The binder covered a patch of β-strands and adjoining loops on an invasion associated locus B family protein from unclassified Hyphomicrobiales. This surface mixed glycines and hydrophobic side chains with polar and charged ones.

The target sequence was: MHNTSLFRTACAALALIVAPSTAWSQSEPYGQPVGGWTFNQTPEGGAIKCRAILKSGNQTYVMGGSTSGGSFYVSVNAGNIAKGQYPGSSLVLASGNRNVTVTSDGGRMWFQLVDFDMEKVAQEGAFVLNVRLKNGGFGGGEMTLNKAAPKALDRLFECIQSNGG

The starting design, a minibinder of 71 residues, was: MTIEEKKKKAKYIVEIDGFKFYVLPDPKKEGRLIIVKELPNGLESDLAAFVKSKEELYELFRSIVEQVKKD

Predicted starting complex, target first:
């Protein structure tokens, strides 16, 4: 009795199991809205990206993170901030200023934060983003979230944790 | 407010290496400052900051000047 047929069968079964990880490839809701914030989860590169989204006036605020860990991010409409990277920018909070690098794709711009600073953004519910432009000036401006931002951040953290983050 | 209106309302001006910083209280947020920055070439822009002391404010201004000089 040769073991060769068992190896062929085992290899075929293992190969088929890998495919189901792509069962969904688009954003799915994560729970019910909270205070005007909506939530979604999206497969991305073997991880799940979670977002809390608030549309207010002409602005769309996103607080986001990934099950792959690392930093969190805040994104807003880029306005007139052209595509590029803007080091030497700052996030202005009542609890203190933070150095950030702003990245813009021309439509959205974002910066990364550790969880402690993300908590301050949500708790204060407002910040100023000073985007240091290539010409030495500043762009950006004041950003105003809402009173539900702390609960929205809790839901963001829950989304990440419930997906293995 | 326009940049010209902010400059007119400035409480004081700090000049470092040809950079001018016009400083005024932000009417929208207690404790926050509006700062109009004027580069030596005349380019104007504004930014906001919370600072706990005049020393922190001057340190912020010096860091901005140093960063622009590196570019």
């Amino acid at each position: 009795m040769h073991n060769t047929s068992l190896f062929r069968t085992a290899c075929a079964a293992l190969a088929l199991i890998v495919a189901p990880s792509t069962a969904w490839s688009q954003s799915e809701p994560y729970g019910q809205p909270v205070g005007g914030w909506t939530f979604n989860q999206t497969p991305e590169g073997g991880a799940i990206k979670c977002r809390a989204i608030l549309k207010s006036g002409n602005q769309t605020y996103v607080m986001g993170g990934s099950t792959s860990g690392g930093s969190f991010y805040v994104s807003v409409n880029a306005g007139n901030i052209a595509k590029g990277q803007y080091p030497g920018s700052s996030l202005v909070l009542a609890s203190g200023n933070r150095n950030v690098t702003v990245t813009s794709d021309g439509g959205r711009m974002w910066f990364q934060l550790v969880d402690f600073d993300m908590e301050k953004v949500a708790q204060e519910g407002a910040f100023v983003l000073n985007v240091r432009l290539k010409n030495g000036g500043f762009g950006g401006g004041e950003m105003t979230l809402n009173k539900a931002a702390p609960k929205a951040l809790d839901r963001l953290f829950e989304c990440i944790q419930s997906n293995g983050g | 407010m326009t940049i010209e209106e902010k400059k007119k309302k400035a409480k004081y001006i700090v000049e470092i290496d040809g950079f001018k910083f016009y400083v005024l209280p932000d009417p929208k947020k207690e404790g926050r400052l509006i700062i109009v920055k004027e580069l030596p070439n005349g380019l104007e822009s504004d930014l906001a900051a919370f600072v706990k002391s005049k020393e922190e404010l001057y340190e912020l201004f010096r860091s901005i000047v140093e960063q622009v000089k590196k570019d």

All structures and outcomes here were predicted, and no affinity was measured. Each variant was made from the baseline, meaning the best design so far, and compared with it.

F50M replaced a loop phenylalanine in the starting design, which could not be placed reliably on the target and so had no contacts to assign. The variant ranked far higher and became the baseline. M50 lay against target A94 and G96, and its backbone hydrogen-bonded to target N97. A flexible methionine may have fitted over these small residues better than a rigid ring.

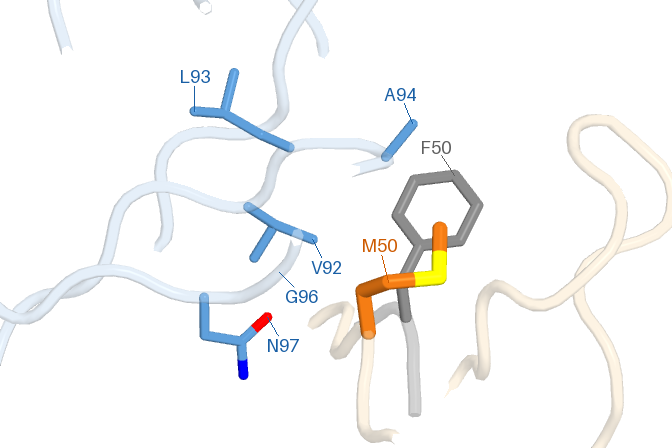
F50M is shown with target V92, L93, A94, G96 and N97, with the old side chain gray, the new one orange and target residues blue. Only one of the repeated predictions is pictured each time, with dashes for its possible hydrogen bonds; the text follows the consensus of the predictions, so the two can differ.

D46E lengthened an acidic side chain in binder strand 4 that only grazed target F138. It ranked higher and was kept. E46 still only grazed F138, but binder M50 gained packing against target L93 and a backbone-to-backbone hydrogen bond with N97. Binder K37 and L43 lost their respective contacts with target F138 and N135. The benefit may have come from this shift in seating.

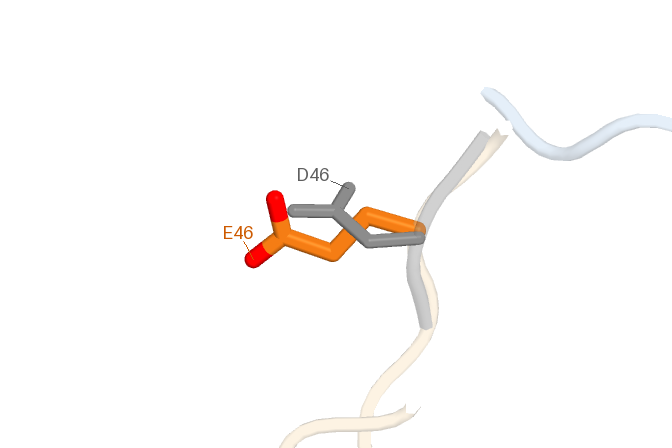
D46E is shown, with no target residue near enough to draw.

M50L exchanged the methionine that rested on target L93, A94 and G96 and bonded to N97 through its backbone. This variant ranked far lower and was dropped. It had no dependable docking position, suggesting that hydrophobicity alone was insufficient and that methionine's long, unbranched shape mattered.

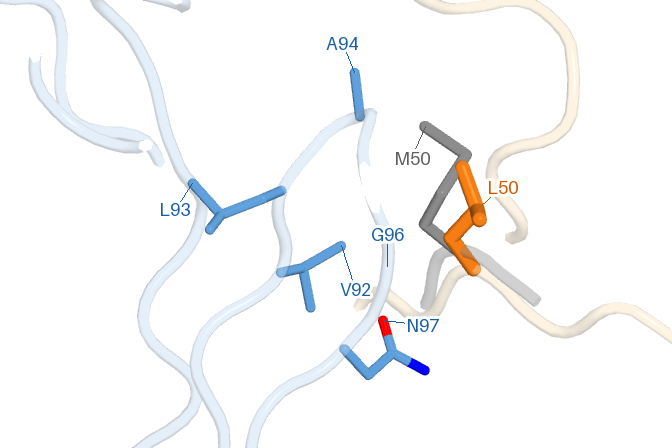
M50L is shown with target V92, L93, A94, G96 and N97.

K52L put leucine in place of a loop lysine that brushed target S95. The design ranked far lower, so K52 stayed. The binder no longer settled convincingly on the target. So faint a contact did not explain this, although a hydrophobic residue may have suited the loop poorly.

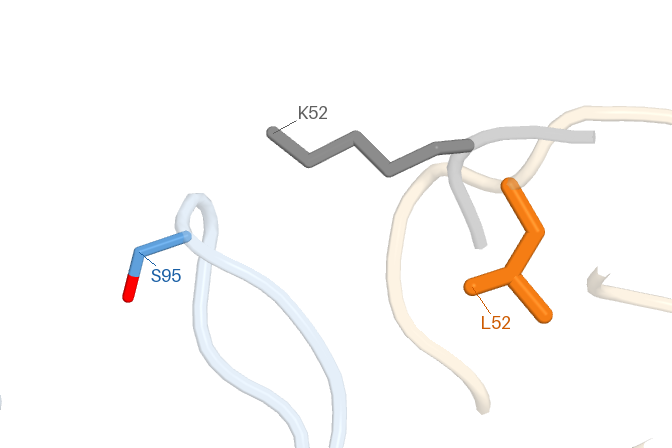
K52L is laid onto the earlier design's pose, beside target S95.

A49Q enlarged a strand 4 alanine that made marginal contact with target V92 and N97. It ranked lower and was not kept. Q49 packed against target N97 and hydrogen-bonded to N130, but neighbouring M50 lost its packing on target L93 and G96 and its backbone-to-backbone bond with N97. The larger side chain apparently made its contacts at the expense of a close fit next door.

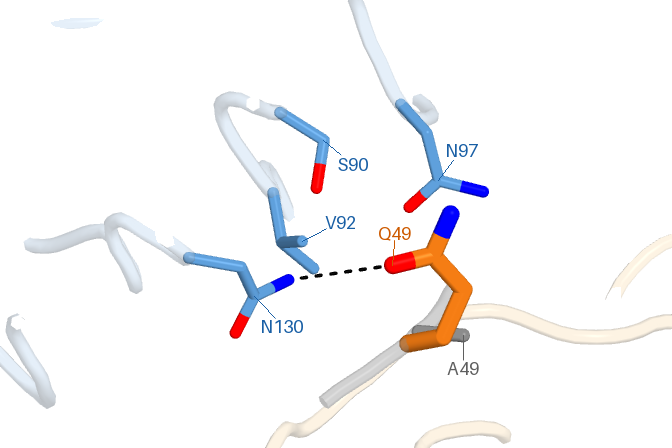
A49Q is shown with target S90, V92, N97 and N130.

A48E introduced a charge at the strand 4 alanine that sat against target V128 and hydrogen-bonded to N130 through its backbone. The result ranked far lower, leaving the baseline unchanged. No reliable complex emerged, plausibly because a carboxylate is costly to bury beside a valine.

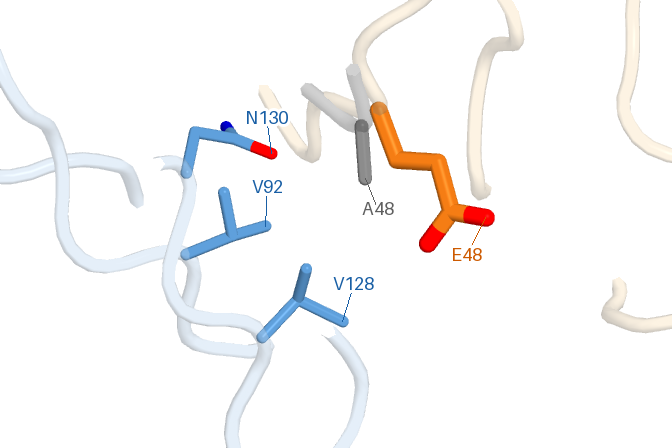
A48E is shown with target V92, V128 and N130.

K28E reversed the charge of a loop lysine that formed a salt bridge with target E142. The variant ranked lower and was set aside. E28 made no lasting target contact, probably because the like charges repelled. Binder K37 and L43 regained their packing on target F138 and N135, while M50 lost its contact with target L93.

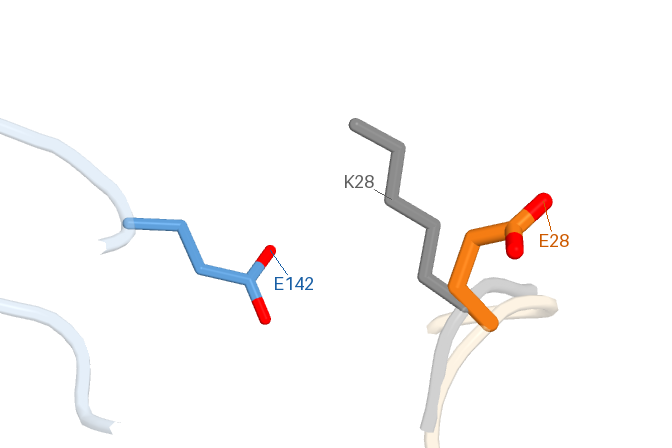
K28E is shown with target E142.

V14T added a hydroxyl at a strand 1 position that had no persistent contact with the target. It ranked higher and joined D46E/F50M in the baseline. T14 also stayed off the interface. Binder K37 and L43 returned to target F138 and N135, while M50 gave up its packing on target L93 and G96 and its backbone-to-backbone bond with N97. These contacts did not clearly explain the gain, since similar shifts had accompanied lower-ranked variants. An indirect effect through the binder's fold was possible.

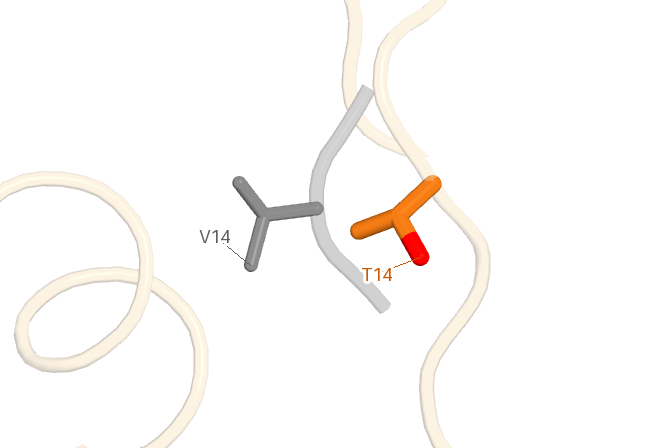
V14T is shown, with no target residue within drawing range.

L39R placed a long, charged side chain where a strand 3 leucine covered target G136. This design ranked far lower, and the leucine was retained. R39 hydrogen-bonded to the backbone of target N135, and binder R32 reached target V92. However, the packing on G136 disappeared, as did that of binder K37 on F138 and L43 on N135. The new polar bond seemingly could not make up for the lost packing.

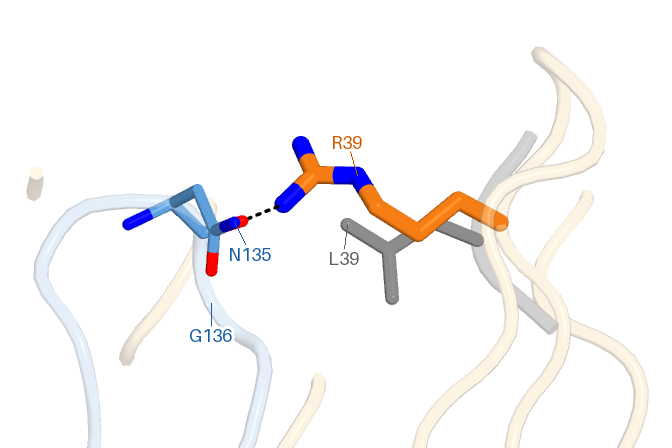
L39R is shown with target N135 and G136.

A48N put an amide on the alanine that touched target V128 and bonded to N130 through its backbone. It ranked far lower and was discarded. N48 preserved those interactions and binder R32 gained packing on target V92, so the contacts alone did not account for the drop. As with glutamate, partly burying a strongly polar group may have been the cost.

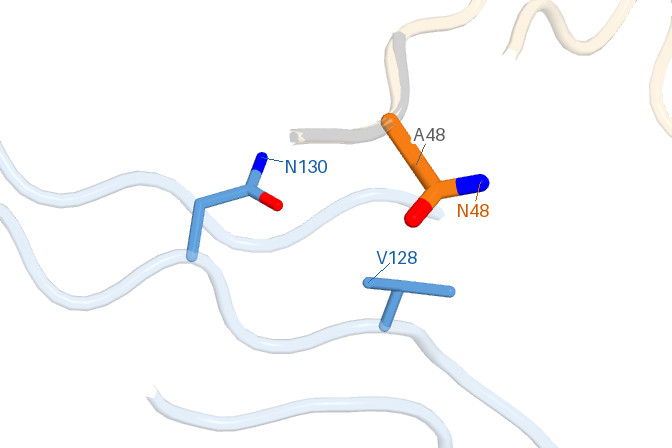
A48N is shown with target V128 and N130.

D71T removed the acidic side chain of the binder's C-terminal residue, which formed a salt bridge with target R132. The substitution ranked lower, so D71 remained. T71 scarcely reached R132, binder Q67 lost its hydrogen bond to that arginine, and binder I64 came away from target F138. The salt bridge probably helped hold the adjoining helix 2 against the target.

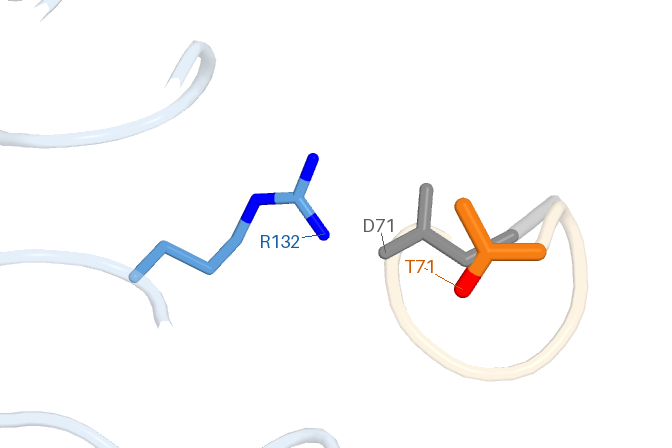
D71T is shown with target R132.

A48Y brought an aromatic ring to the position where alanine met target V128 and N130. It ranked about level with the baseline and was not adopted. Y48 kept the packing on V128 and the backbone hydrogen bond to N130. Size was therefore unlikely to be what counted against glutamate and asparagine, and tyrosine's largely nonpolar ring presumably suited the valine better.

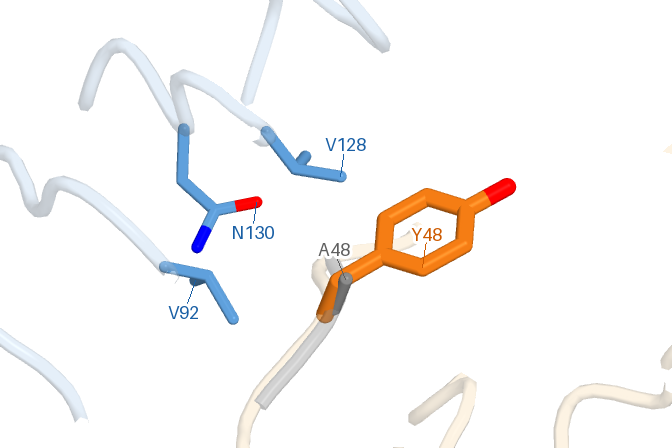
A48Y is shown with target V92, V128 and N130.

A49V added a branched hydrophobic side chain where alanine lightly touched target V92 and N97. The variant ranked far lower and went no further. V49 touched the same residues just as lightly, and binder M50 gained packing on V92, which left the drop unexplained by contacts. Taken with A49Q, it suggested that this position preferred a small side chain.

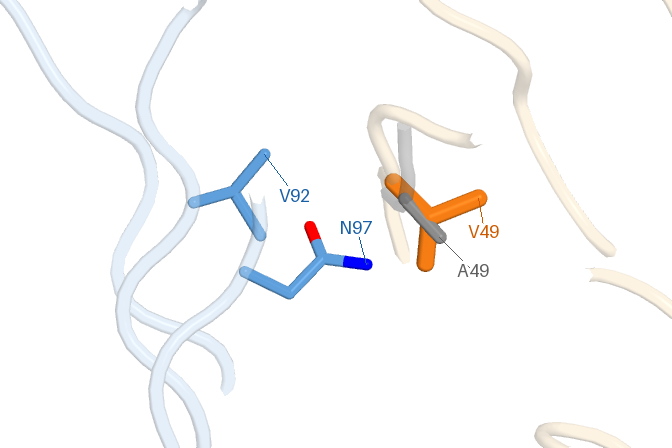
A49V is shown with target V92 and N97.

M50L was tried in the baseline carrying V14T, where the methionine rested on target A94 and its backbone bonded to N97. Again it ranked far lower, and methionine stayed. The binder's placement became uncertain, reinforcing the inference that side-chain shape mattered here.

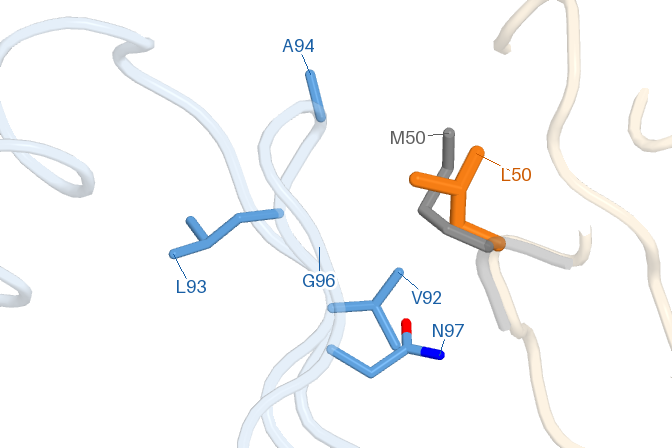
M50L is shown among target V92, L93, A94, G96 and N97.

L43Y swapped tyrosine for a strand 4 leucine that leaned on target N135. It ranked lower and was not carried forward. Y43 maintained the packing and added a hydrogen bond to N135, so the contacts offered no clear reason. The ring may have been harder to accommodate beside this target loop.

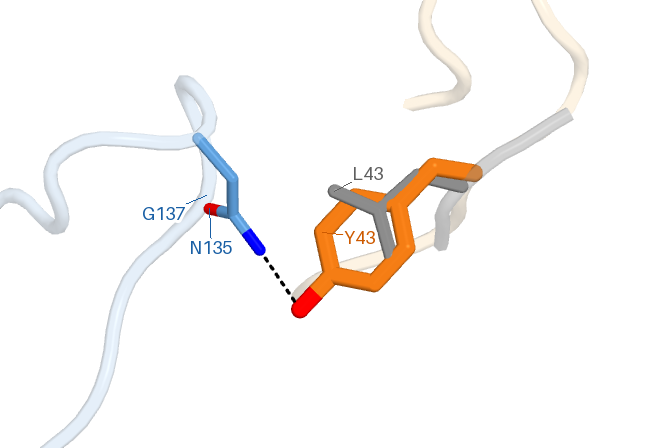
L43Y is shown with target N135 and G137.

K37L replaced a strand 3 lysine that packed against target F138 and hydrogen-bonded to the backbone of G136. The design ranked far higher and became the baseline. L37 gave up the hydrogen bond but stayed against F138. Leucine probably offered the ring a nonpolar partner without the cost of partly burying a charge.

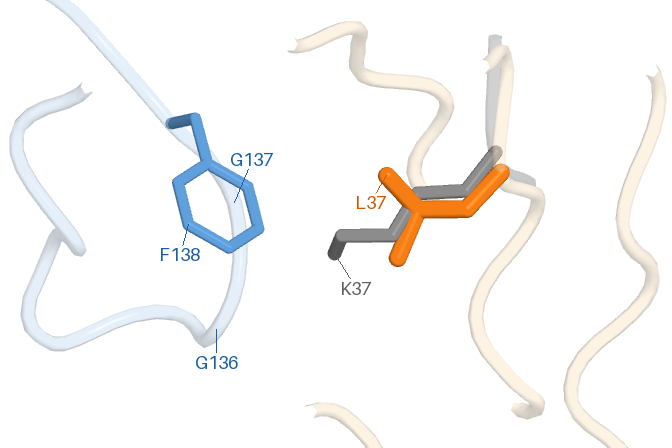
K37L is shown with target G136, G137 and F138.

The best design overall was V14T/K37L/D46E/F50M, which ranked far higher than the start and had a confidently predicted interface.

Its sequence was: MTIEEKKKKAKYITEIDGFKFYVLPDPKKEGRLIIVLELPNGLESELAAMVKSKEELYELFRSIVEQVKKD

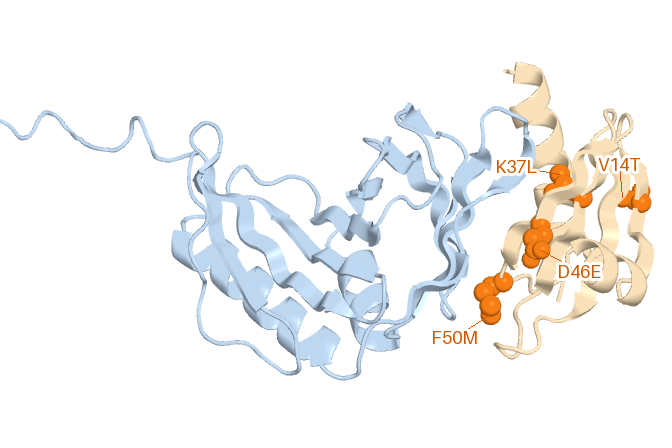
The whole final complex is shown with the target pale blue, the binder pale orange and the side chains that differ from the start as orange spheres.

Against this target, the predictions favored a hydrophobic centre, with binder L37, L47 and I64 around target F138, L39 over G136 and L43 against N135. Binder strand 4 supplied hydrogen bonds, from S45 to the backbone of target F138 and from the A48 backbone to target N130. Methionine was preferred to phenylalanine or leucine at binder position 50, beside target A94. Position 49 did best as alanine, while position 48, facing target V128, accepted alanine or tyrosine. Complementary charges completed the modelled interface, with binder K28 and R32 paired to target E142 and binder D71 to target R132. Binder T14, E46 and K52 were also favored, despite little or no direct contact.

The predictions disfavored charged side chains at binder positions 37 and 39, glutamate or asparagine at 48, added bulk at 43 and 49, and loss of the salt bridges at 28 and 71. An extra hydrogen bond was a poor guide on its own, as A49Q, L39R and L43Y each made one and still ranked lower.